Much of this site is β-strand, where small polar side chains sit among aliphatic ones, bordered by loops carrying histidine, proline and aspartate. The chemical problem is to cover the nonpolar patches while giving partners to the polar groups, backbone included, that lose their water along the way. The target is a Gp84-like domain-containing protein from an unclassified Fromanvirus, possibly just one domain of it, and the binder is a 126-residue nanobody. All structures here, and all verdicts on whether binding rises, falls or holds, come from computation rather than measurement.

Target sequence: MYQLTLTKHHDPDGTLVVTGDSITKLLEAMNEAADRHGYYTTWIEPRSHGNIFRLDDDTEPVGAWEVSKL

Starting nanobody: QVQLQESGGGLVQAGGSLRLSCAASGNVFRIVLTGWYRQAPGKERELVASIMKLGITYYADSVKGRFTISRDNAKNTVYLQMNSLKPEDTAVYYCAAIARLDGFIPGVLVPTKKYWGQGTQVTVSS

Computed backbone of the complex, before any changes:
Amino acid sequence: MYQLTLTKHHDPDGTLVVTGDSITKLLEAMNEAADRHGYYTTWIEPRSHGNIFRLDDDTEPVGAWEVSKL
Amino acid sequence: QVQLQESGGGLVQAGGSLRLSCAASGNVFRIVLTGWYRQAPGKERELVASIMKLGITYYADSVKGRFTISRDNAKNTVYLQMNSLKPEDTAVYYCAAIARLDGFIPGVLVPTKKYWGQGTQVTVSS
């Protein structure tokens, strides 16, 4: 069981948590939702976390994501 | 439940440094984000810096380059190193943590709760 956390830098109260048995499916769902809302994600080694950027203004990340084992 | 205890506040001259600590106890494995906030008299509480469990950080523009947030997972403690302090940094500094609650269902958003410390005063004199 894995946990995906997404946060907005300027609004931590908007932090989202979702769980699942597959990291791949969690990340796929995250990236699909990001694309629908005008965002994209990056990852940082060792690929368990990364940044969230607006597609239309990617000068600074607007949020972050993190996956960890429960 | 999560309990947070701040320490390290005090009086310091402009240009000086302080390190704040936020020790967490209780259900600490549920914490997903820890942040430092500050509130000066007559102003709204503002986010200063935050850190996620695996170490991604965020800083408000007013403190970038001067403040560093860090985490010691073995001690369940988050630190705020404050360098080059200015009189406008004078405020009560609060630690806050966002933690997931119990009863999660795979694929469904998990409820979260925010916990606050009691605050520590930082006063920067000219």

Residues are numbered sequentially along each chain, not by an antibody scheme. Each mutant is made from, and compared with, the working design, meaning the best one up to that point.

## Mutant 1: Y58L

Y58L, in CDR2, is predicted to weaken binding. The nanobody's Tyr58 rests against target His9, and leucine keeps that contact. A flat aromatic ring probably suits the histidine better than a branched aliphatic group does. The starting sequence remains the working design.

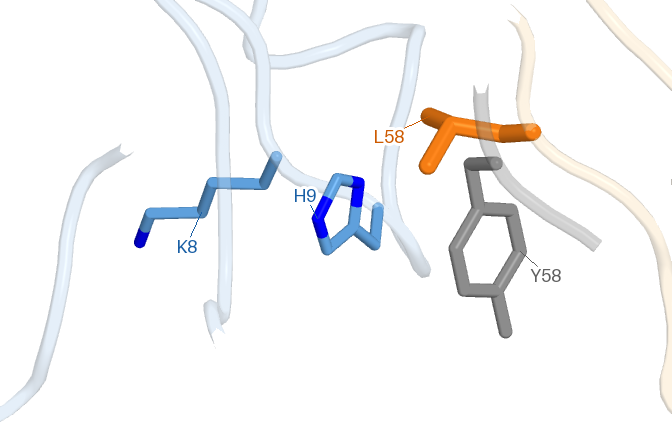
Y58L beside target Lys8 and His9, with the old side chain in gray, the new one in orange and target residues in blue. Throughout, dashed lines are the polar contacts of just the one model drawn; the text counts only contacts that most of the models share.

## Mutant 2: I56G

With I56G, the modelled interaction gets weaker. Ile56 in CDR2 covers target His49, Gly50 and Ala64, and glycine gives all of this up. Its backbone gains a hydrogen bond to target Glu66, but that apparently cannot make up for the uncovered surface. The mutation is dropped.

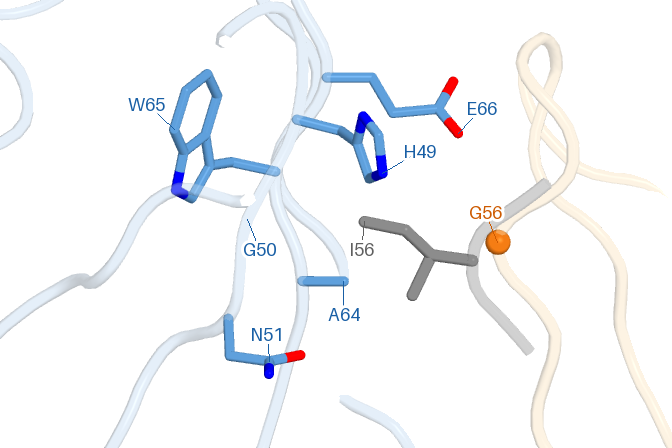
I56G with target His49, Gly50, Ala64 and Glu66.

## Mutant 3: I56M

The I56M mutant is predicted to bind more tightly. Methionine keeps isoleucine's contacts with target His49, Gly50 and Ala64, extends to Ile44 and Glu66, and makes a backbone hydrogen bond to Glu66. Glycine makes that bond too, so the advantage likely comes from the long, flexible side chain spreading over more of the target. Elsewhere, binder Leu33 now touches target Thr7, and binder Lys114 lies against target Asp13. I56M enters the working design.

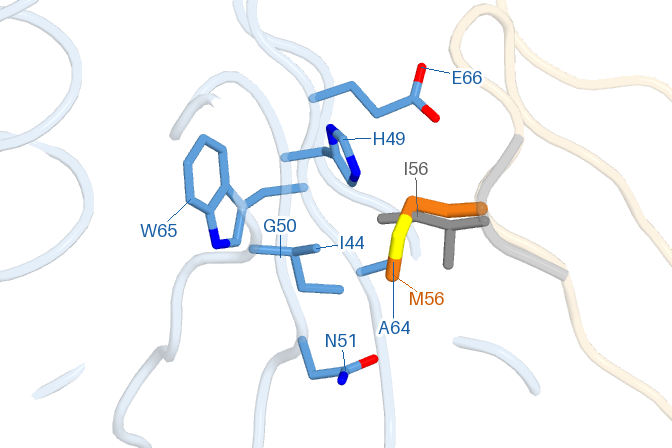
I56M with target Ile44, His49, Gly50, Ala64 and Glu66.

## Mutant 4: F104S

F104S leaves predicted binding about the same. In CDR3, Phe104 lies against target Thr19 and Leu70, whereas serine hydrogen-bonds to Thr19. The threonine offers both a methyl and a hydroxyl, so a polar contact may be a fair trade for a nonpolar one. The working design keeps Phe104.

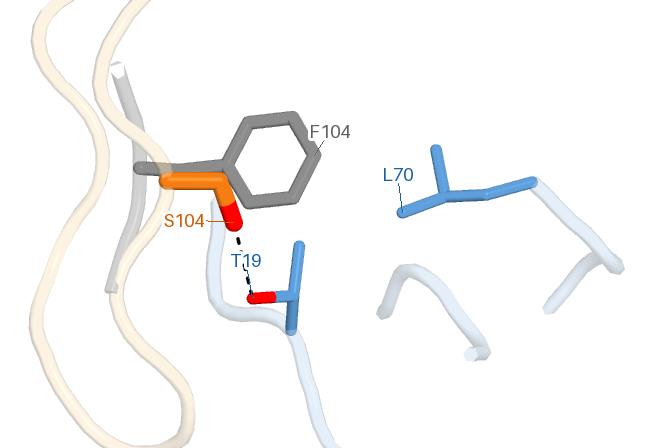
F104S with target Thr19 and Leu70.

## Mutant 5: M52R

M52R is predicted to weaken binding greatly. Met52 in CDR2 nestles among target Thr5, Thr7, Ala64, Trp65 and Glu66. Arginine hydrogen-bonds to Thr7 and His9 and still touches Glu66, though without a salt bridge, and it loses Thr5, Ala64 and Trp65. The backbone bonds from binder Gly55 and Met56 to Glu66 also disappear. A large charged group seems to fit poorly here and to unsettle the loop, and Met52 stays.

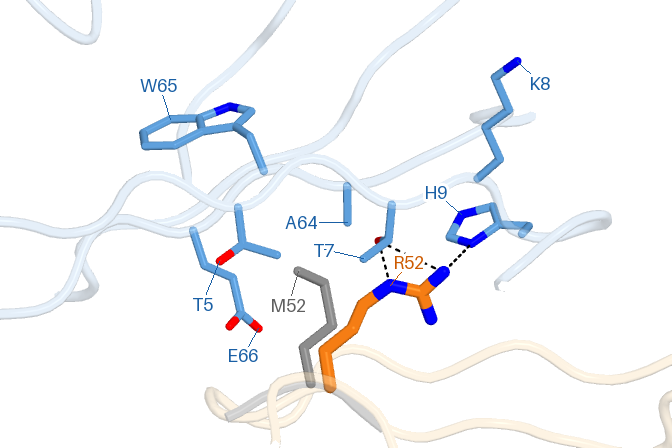
M52R with target Thr5, Thr7, His9, Ala64, Trp65 and Glu66.

## Mutant 6: P106I

The modelled interaction gets much weaker with P106I. Pro106 in CDR3 touches target Met1, while isoleucine finds no stable contact, and binder Leu33 loses target Thr7. These changes seem too small for such a drop. Proline restricts the backbone and may shape the loop just before binder Gly107 pairs with target Thr19. It is retained.

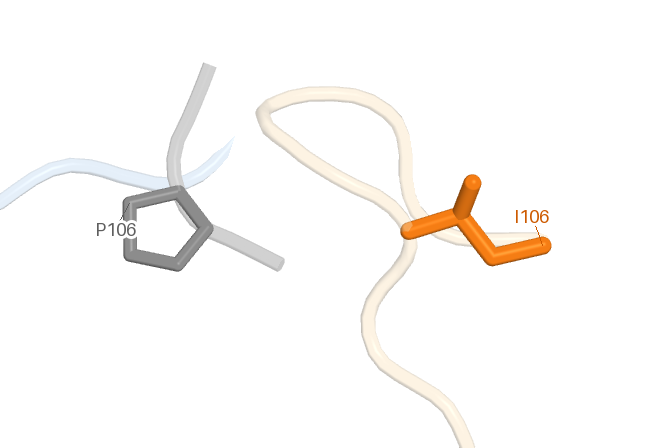
P106I, with the old binder overlaid on the new pose and no target residue near enough to draw.

## Mutant 7: L33Y and G107E

Combining L33Y in CDR1 with G107E in CDR3 gives a mutant predicted to bind far more weakly. Tyr33 touches target Thr7 and Pro12 as leucine does, and Glu107 preserves glycine's backbone bond to target Thr19. Binder Val108 even gains a backbone bond to Thr19, but framework Leu47 loses target Pro12 and binder Leu54 loses target Ser48. Tyrosine may crowd the Pro12 region, or glutamate may strain a loop that needs glycine's flexibility. Their effects cannot be separated, and neither is kept.

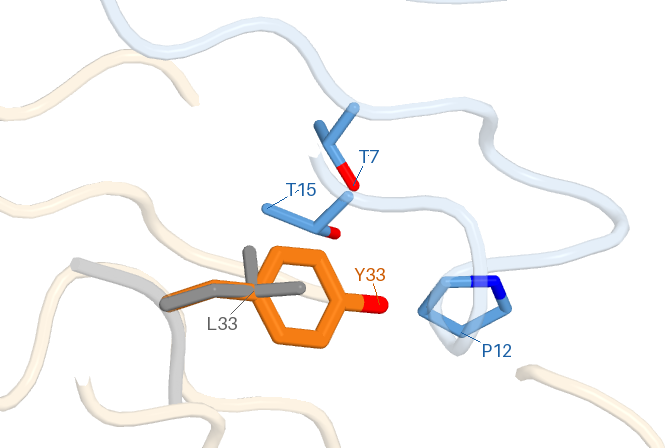
L33Y with target Thr7, Pro12 and Thr15.

## Mutant 8: I98W

I98W is predicted to strengthen binding. Ile98 in CDR3 makes only nonpolar contacts, with target Pro12 and Thr15. Tryptophan lets go of Thr15 but stays on Pro12, adding hydrogen bonds to the Pro12 backbone and to Asp13. The indole, a broad ring with a hydrogen-bond donor, plausibly suits a loop that presents proline beside oxygen acceptors.

Other contacts shift as well: binder Tyr58 now touches and hydrogen-bonds to target His10, binder Leu109 reaches target Val18, and binder Leu33 loses target Thr7. I98W joins I56M in the working design.

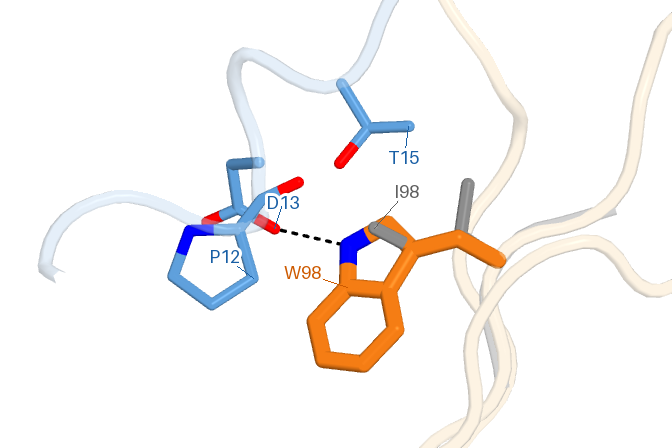
I98W with target Pro12, Asp13 and Thr15.

## Mutant 9: M52N

With M52N, the nanobody is predicted to bind much more weakly. Asparagine touches only target Glu66, abandoning methionine's contacts with Thr5, Thr7, Ala64 and Trp65. As with arginine, binder Gly55 and Met56 lose their backbone bonds to Glu66, and here Met56 also leaves target Ile44. Since a short neutral side chain and a long charged one both fare badly, the likely requirement is nonpolar filling that holds CDR2 in place. Met52 stays.

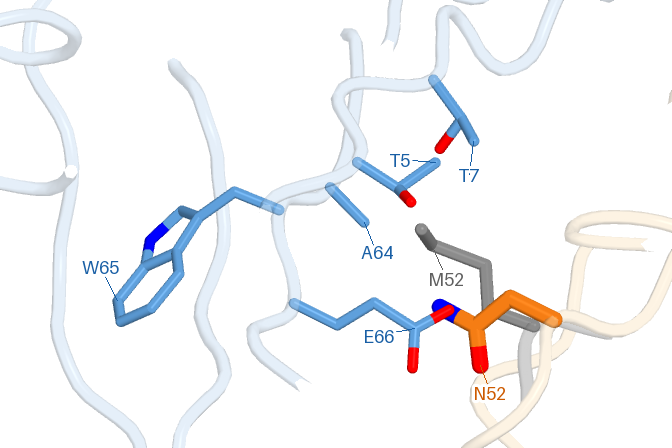
M52N with target Thr5, Thr7, Ala64, Trp65 and Glu66.

## Mutant 10: K53L and L109F

When K53L and L109F are made together, the modelled interaction gets stronger. Position 53 in CDR2 bonds to target Glu66 through its backbone with either side chain. In CDR3, Leu109 touches target Leu16 and Val18, and phenylalanine extends that contact to Leu6 and to Ala29 on a helix. Binder Thr112 also gains a backbone bond with target Thr15. Fuller coverage of this hydrophobic patch is a plausible explanation, but neither mutation is tested alone, so the credit belongs to the pair. Both are carried forward.

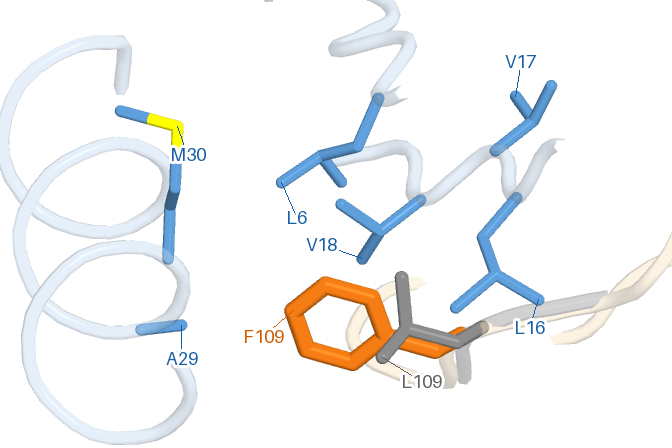
L109F with target Leu6, Leu16, Val18 and Ala29.

## Mutant 11: L54I

Predicted binding is essentially unchanged by L54I. Both isomers at this CDR2 position lie against target Glu66 and bond to it through the backbone. Isoleucine trades target Ser48 for His49, and binder Arg100 loses target Leu70. The exact branching seems to matter little, and Leu54 remains.

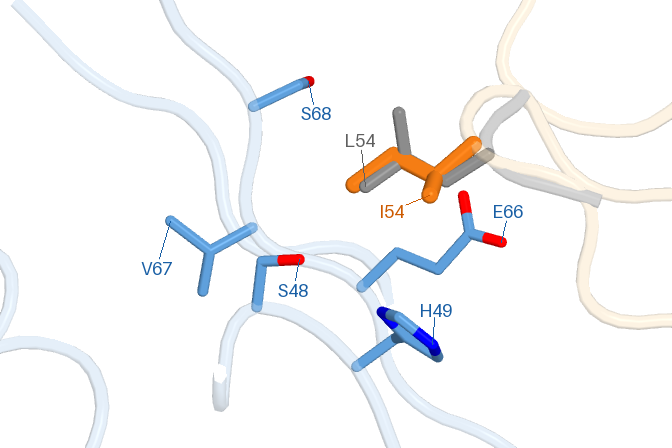
L54I with target Ser48, His49 and Glu66.

## Mutant 12: T57V

T57V makes no appreciable difference to the modelled interaction. Threonine and the similarly shaped valine only graze target His9 from CDR2, so the hydroxyl probably contributes little. Binder Arg100 again loses target Leu70 without evident cost. The working design keeps Thr57.

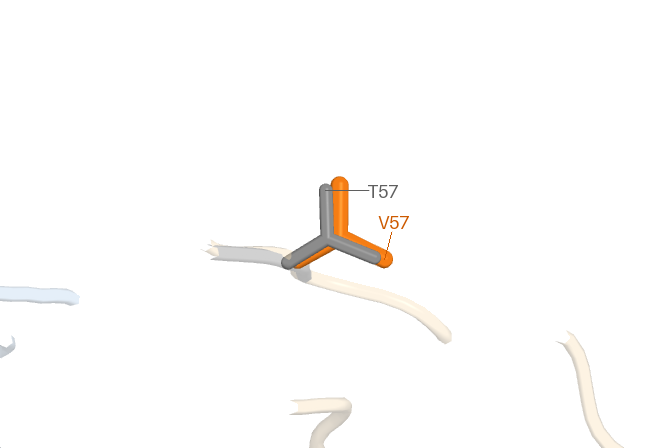
T57V, with no target residue close enough to be shown.

## Mutant 13: T112D

T112D is predicted to weaken binding sharply. Thr112 in CDR3 lies against target Thr15, pairs with it backbone to backbone, and makes a further hydrogen bond to its main chain. Aspartate still touches Thr15 but loses the hydrogen bonding, and binder Arg100 leaves target Leu70. A carboxylate cannot donate a hydrogen bond as a hydroxyl can, and it is costly to desolvate, which may explain the drop. The mutation is discarded.

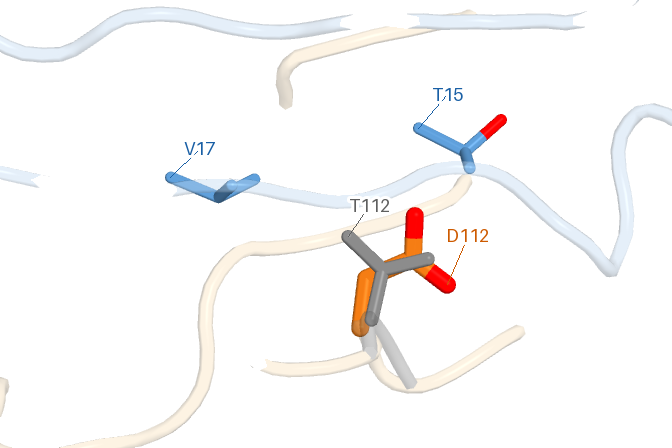
T112D with target Thr15 and Val17.

## Mutant 14: V32Y and V108L

The mutant carrying V32Y and V108L is predicted to bind far more weakly, and it yields no reliable model of the complex, so its contacts cannot be read. In the working design, Val32 of CDR1 sits against target Thr5 and Val17, while Val108 of CDR3 only brushes Val17 and Val18. Tyrosine may be too large for the space over the strands, but this is a guess that does not clear V108L. Neither is adopted.

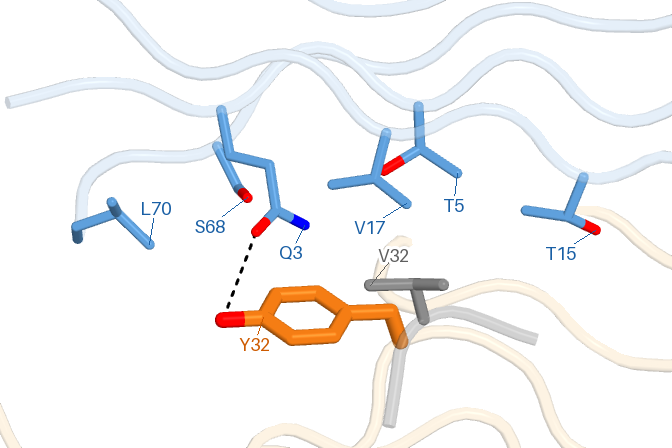
V32Y with target Thr5, Val17 and neighboring residues, in an uncertain pose.

## Mutant 15: V108L and F109N

Pairing V108L with F109N makes the modelled interaction weaker. Leu108 stays at the fringe of the interface, much like valine. Asn109 merely skims target Leu16, Val17 and Val18, giving up phenylalanine's packing with Leu6, Leu16, Val18 and Ala29.

The backbone bond between binder Thr112 and target Thr15 goes, as do the bond from binder Trp98 to target Pro12 and the contact of binder Arg100 with target Val17. Binder Pro106 and Val110 gain packing on target Met1 and Val17, respectively. A small amide is probably a poor match for the hydrophobic patch, although V108L may share the cost. The working design is unchanged.

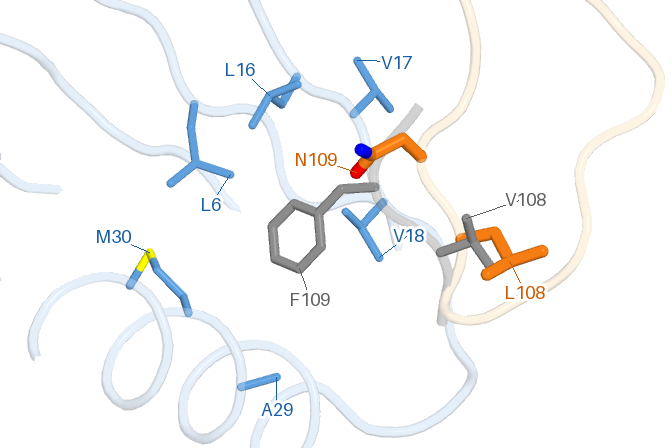
F109N and V108L with target Leu6, Leu16, Val17, Val18 and Ala29.

## Mutant 16: Y58L and P111W

Y58L together with P111W is predicted to weaken binding substantially. Leu58 keeps target His9 but loses tyrosine's packing and hydrogen bond with His10. In CDR3, Pro111 has only faint contact with target Thr15 and Leu16, whereas tryptophan lies against Gly14 and Leu16. Y58L is unfavorable alone in the starting design and likely contributes here, while removing proline may disturb the backbone pairing on either side of it. Both mutations are left out.

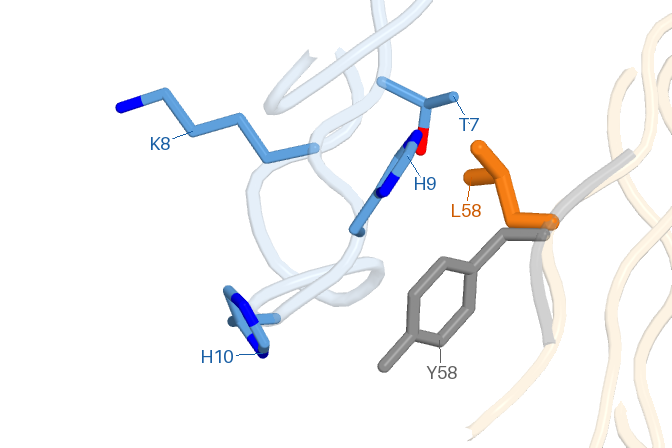
Y58L with target His9, His10 and their neighbors.

## The final design and what the target favors

The best design overall is mutant 10, which carries K53L, I56M, I98W and L109F. It is predicted to bind far more tightly than the starting nanobody, and its interface is modelled with confidence.

Final nanobody: QVQLQESGGGLVQAGGSLRLSCAASGNVFRIVLTGWYRQAPGKERELVASIMLLGMTYYADSVKGRFTISRDNAKNTVYLQMNSLKPEDTAVYYCAAWARLDGFIPGVFVPTKKYWGQGTQVTVSS

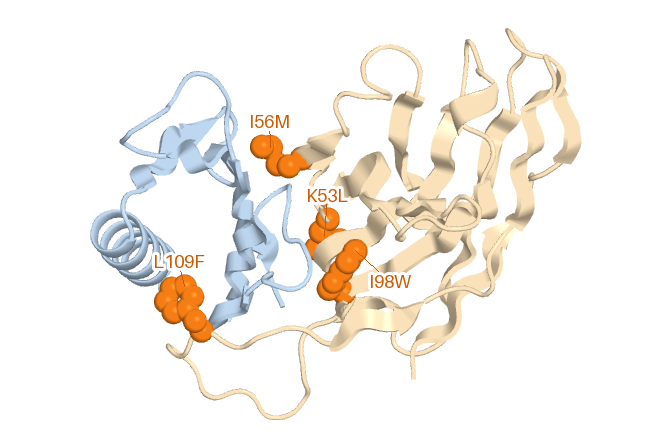
The final complex, with the target in pale blue, the nanobody in pale orange and the mutated side chains as orange spheres.

In CDR2, the predictions favor long, flexible, nonpolar side chains: Met52 among target Thr5, Thr7, Ala64 and Trp65, and Met56 spanning target Ile44, His49, Gly50 and Ala64. The binder's backbone from 53 to 56 hydrogen-bonds to target Glu66, and tyrosine is preferred to leucine at 58, beside target His9 and His10.

In CDR3, binder Gly107, Val110 and Thr112 pair backbone to backbone with target Thr19, Val17 and Thr15. The models favor a hydroxyl over a carboxylate at 112, proline at 106, and an aromatic donor at 98 facing target Pro12 and Asp13, the latter also forming a salt bridge with binder Lys114. A large hydrophobe at 109 appears to suit target Leu6, Leu16, Val18 and Ala29, though that evidence comes from double mutants. Binder positions 54, 57 and 104 tolerate the substitutions tried.

The predictions argue against polar or charged side chains at binder position 52, glycine at 56, aspartate at 112 and isoleucine at 106. With less certainty, since each change has a partner, they also discourage tyrosine at 32 or 33, glutamate at 107, asparagine at 109 and tryptophan at 111.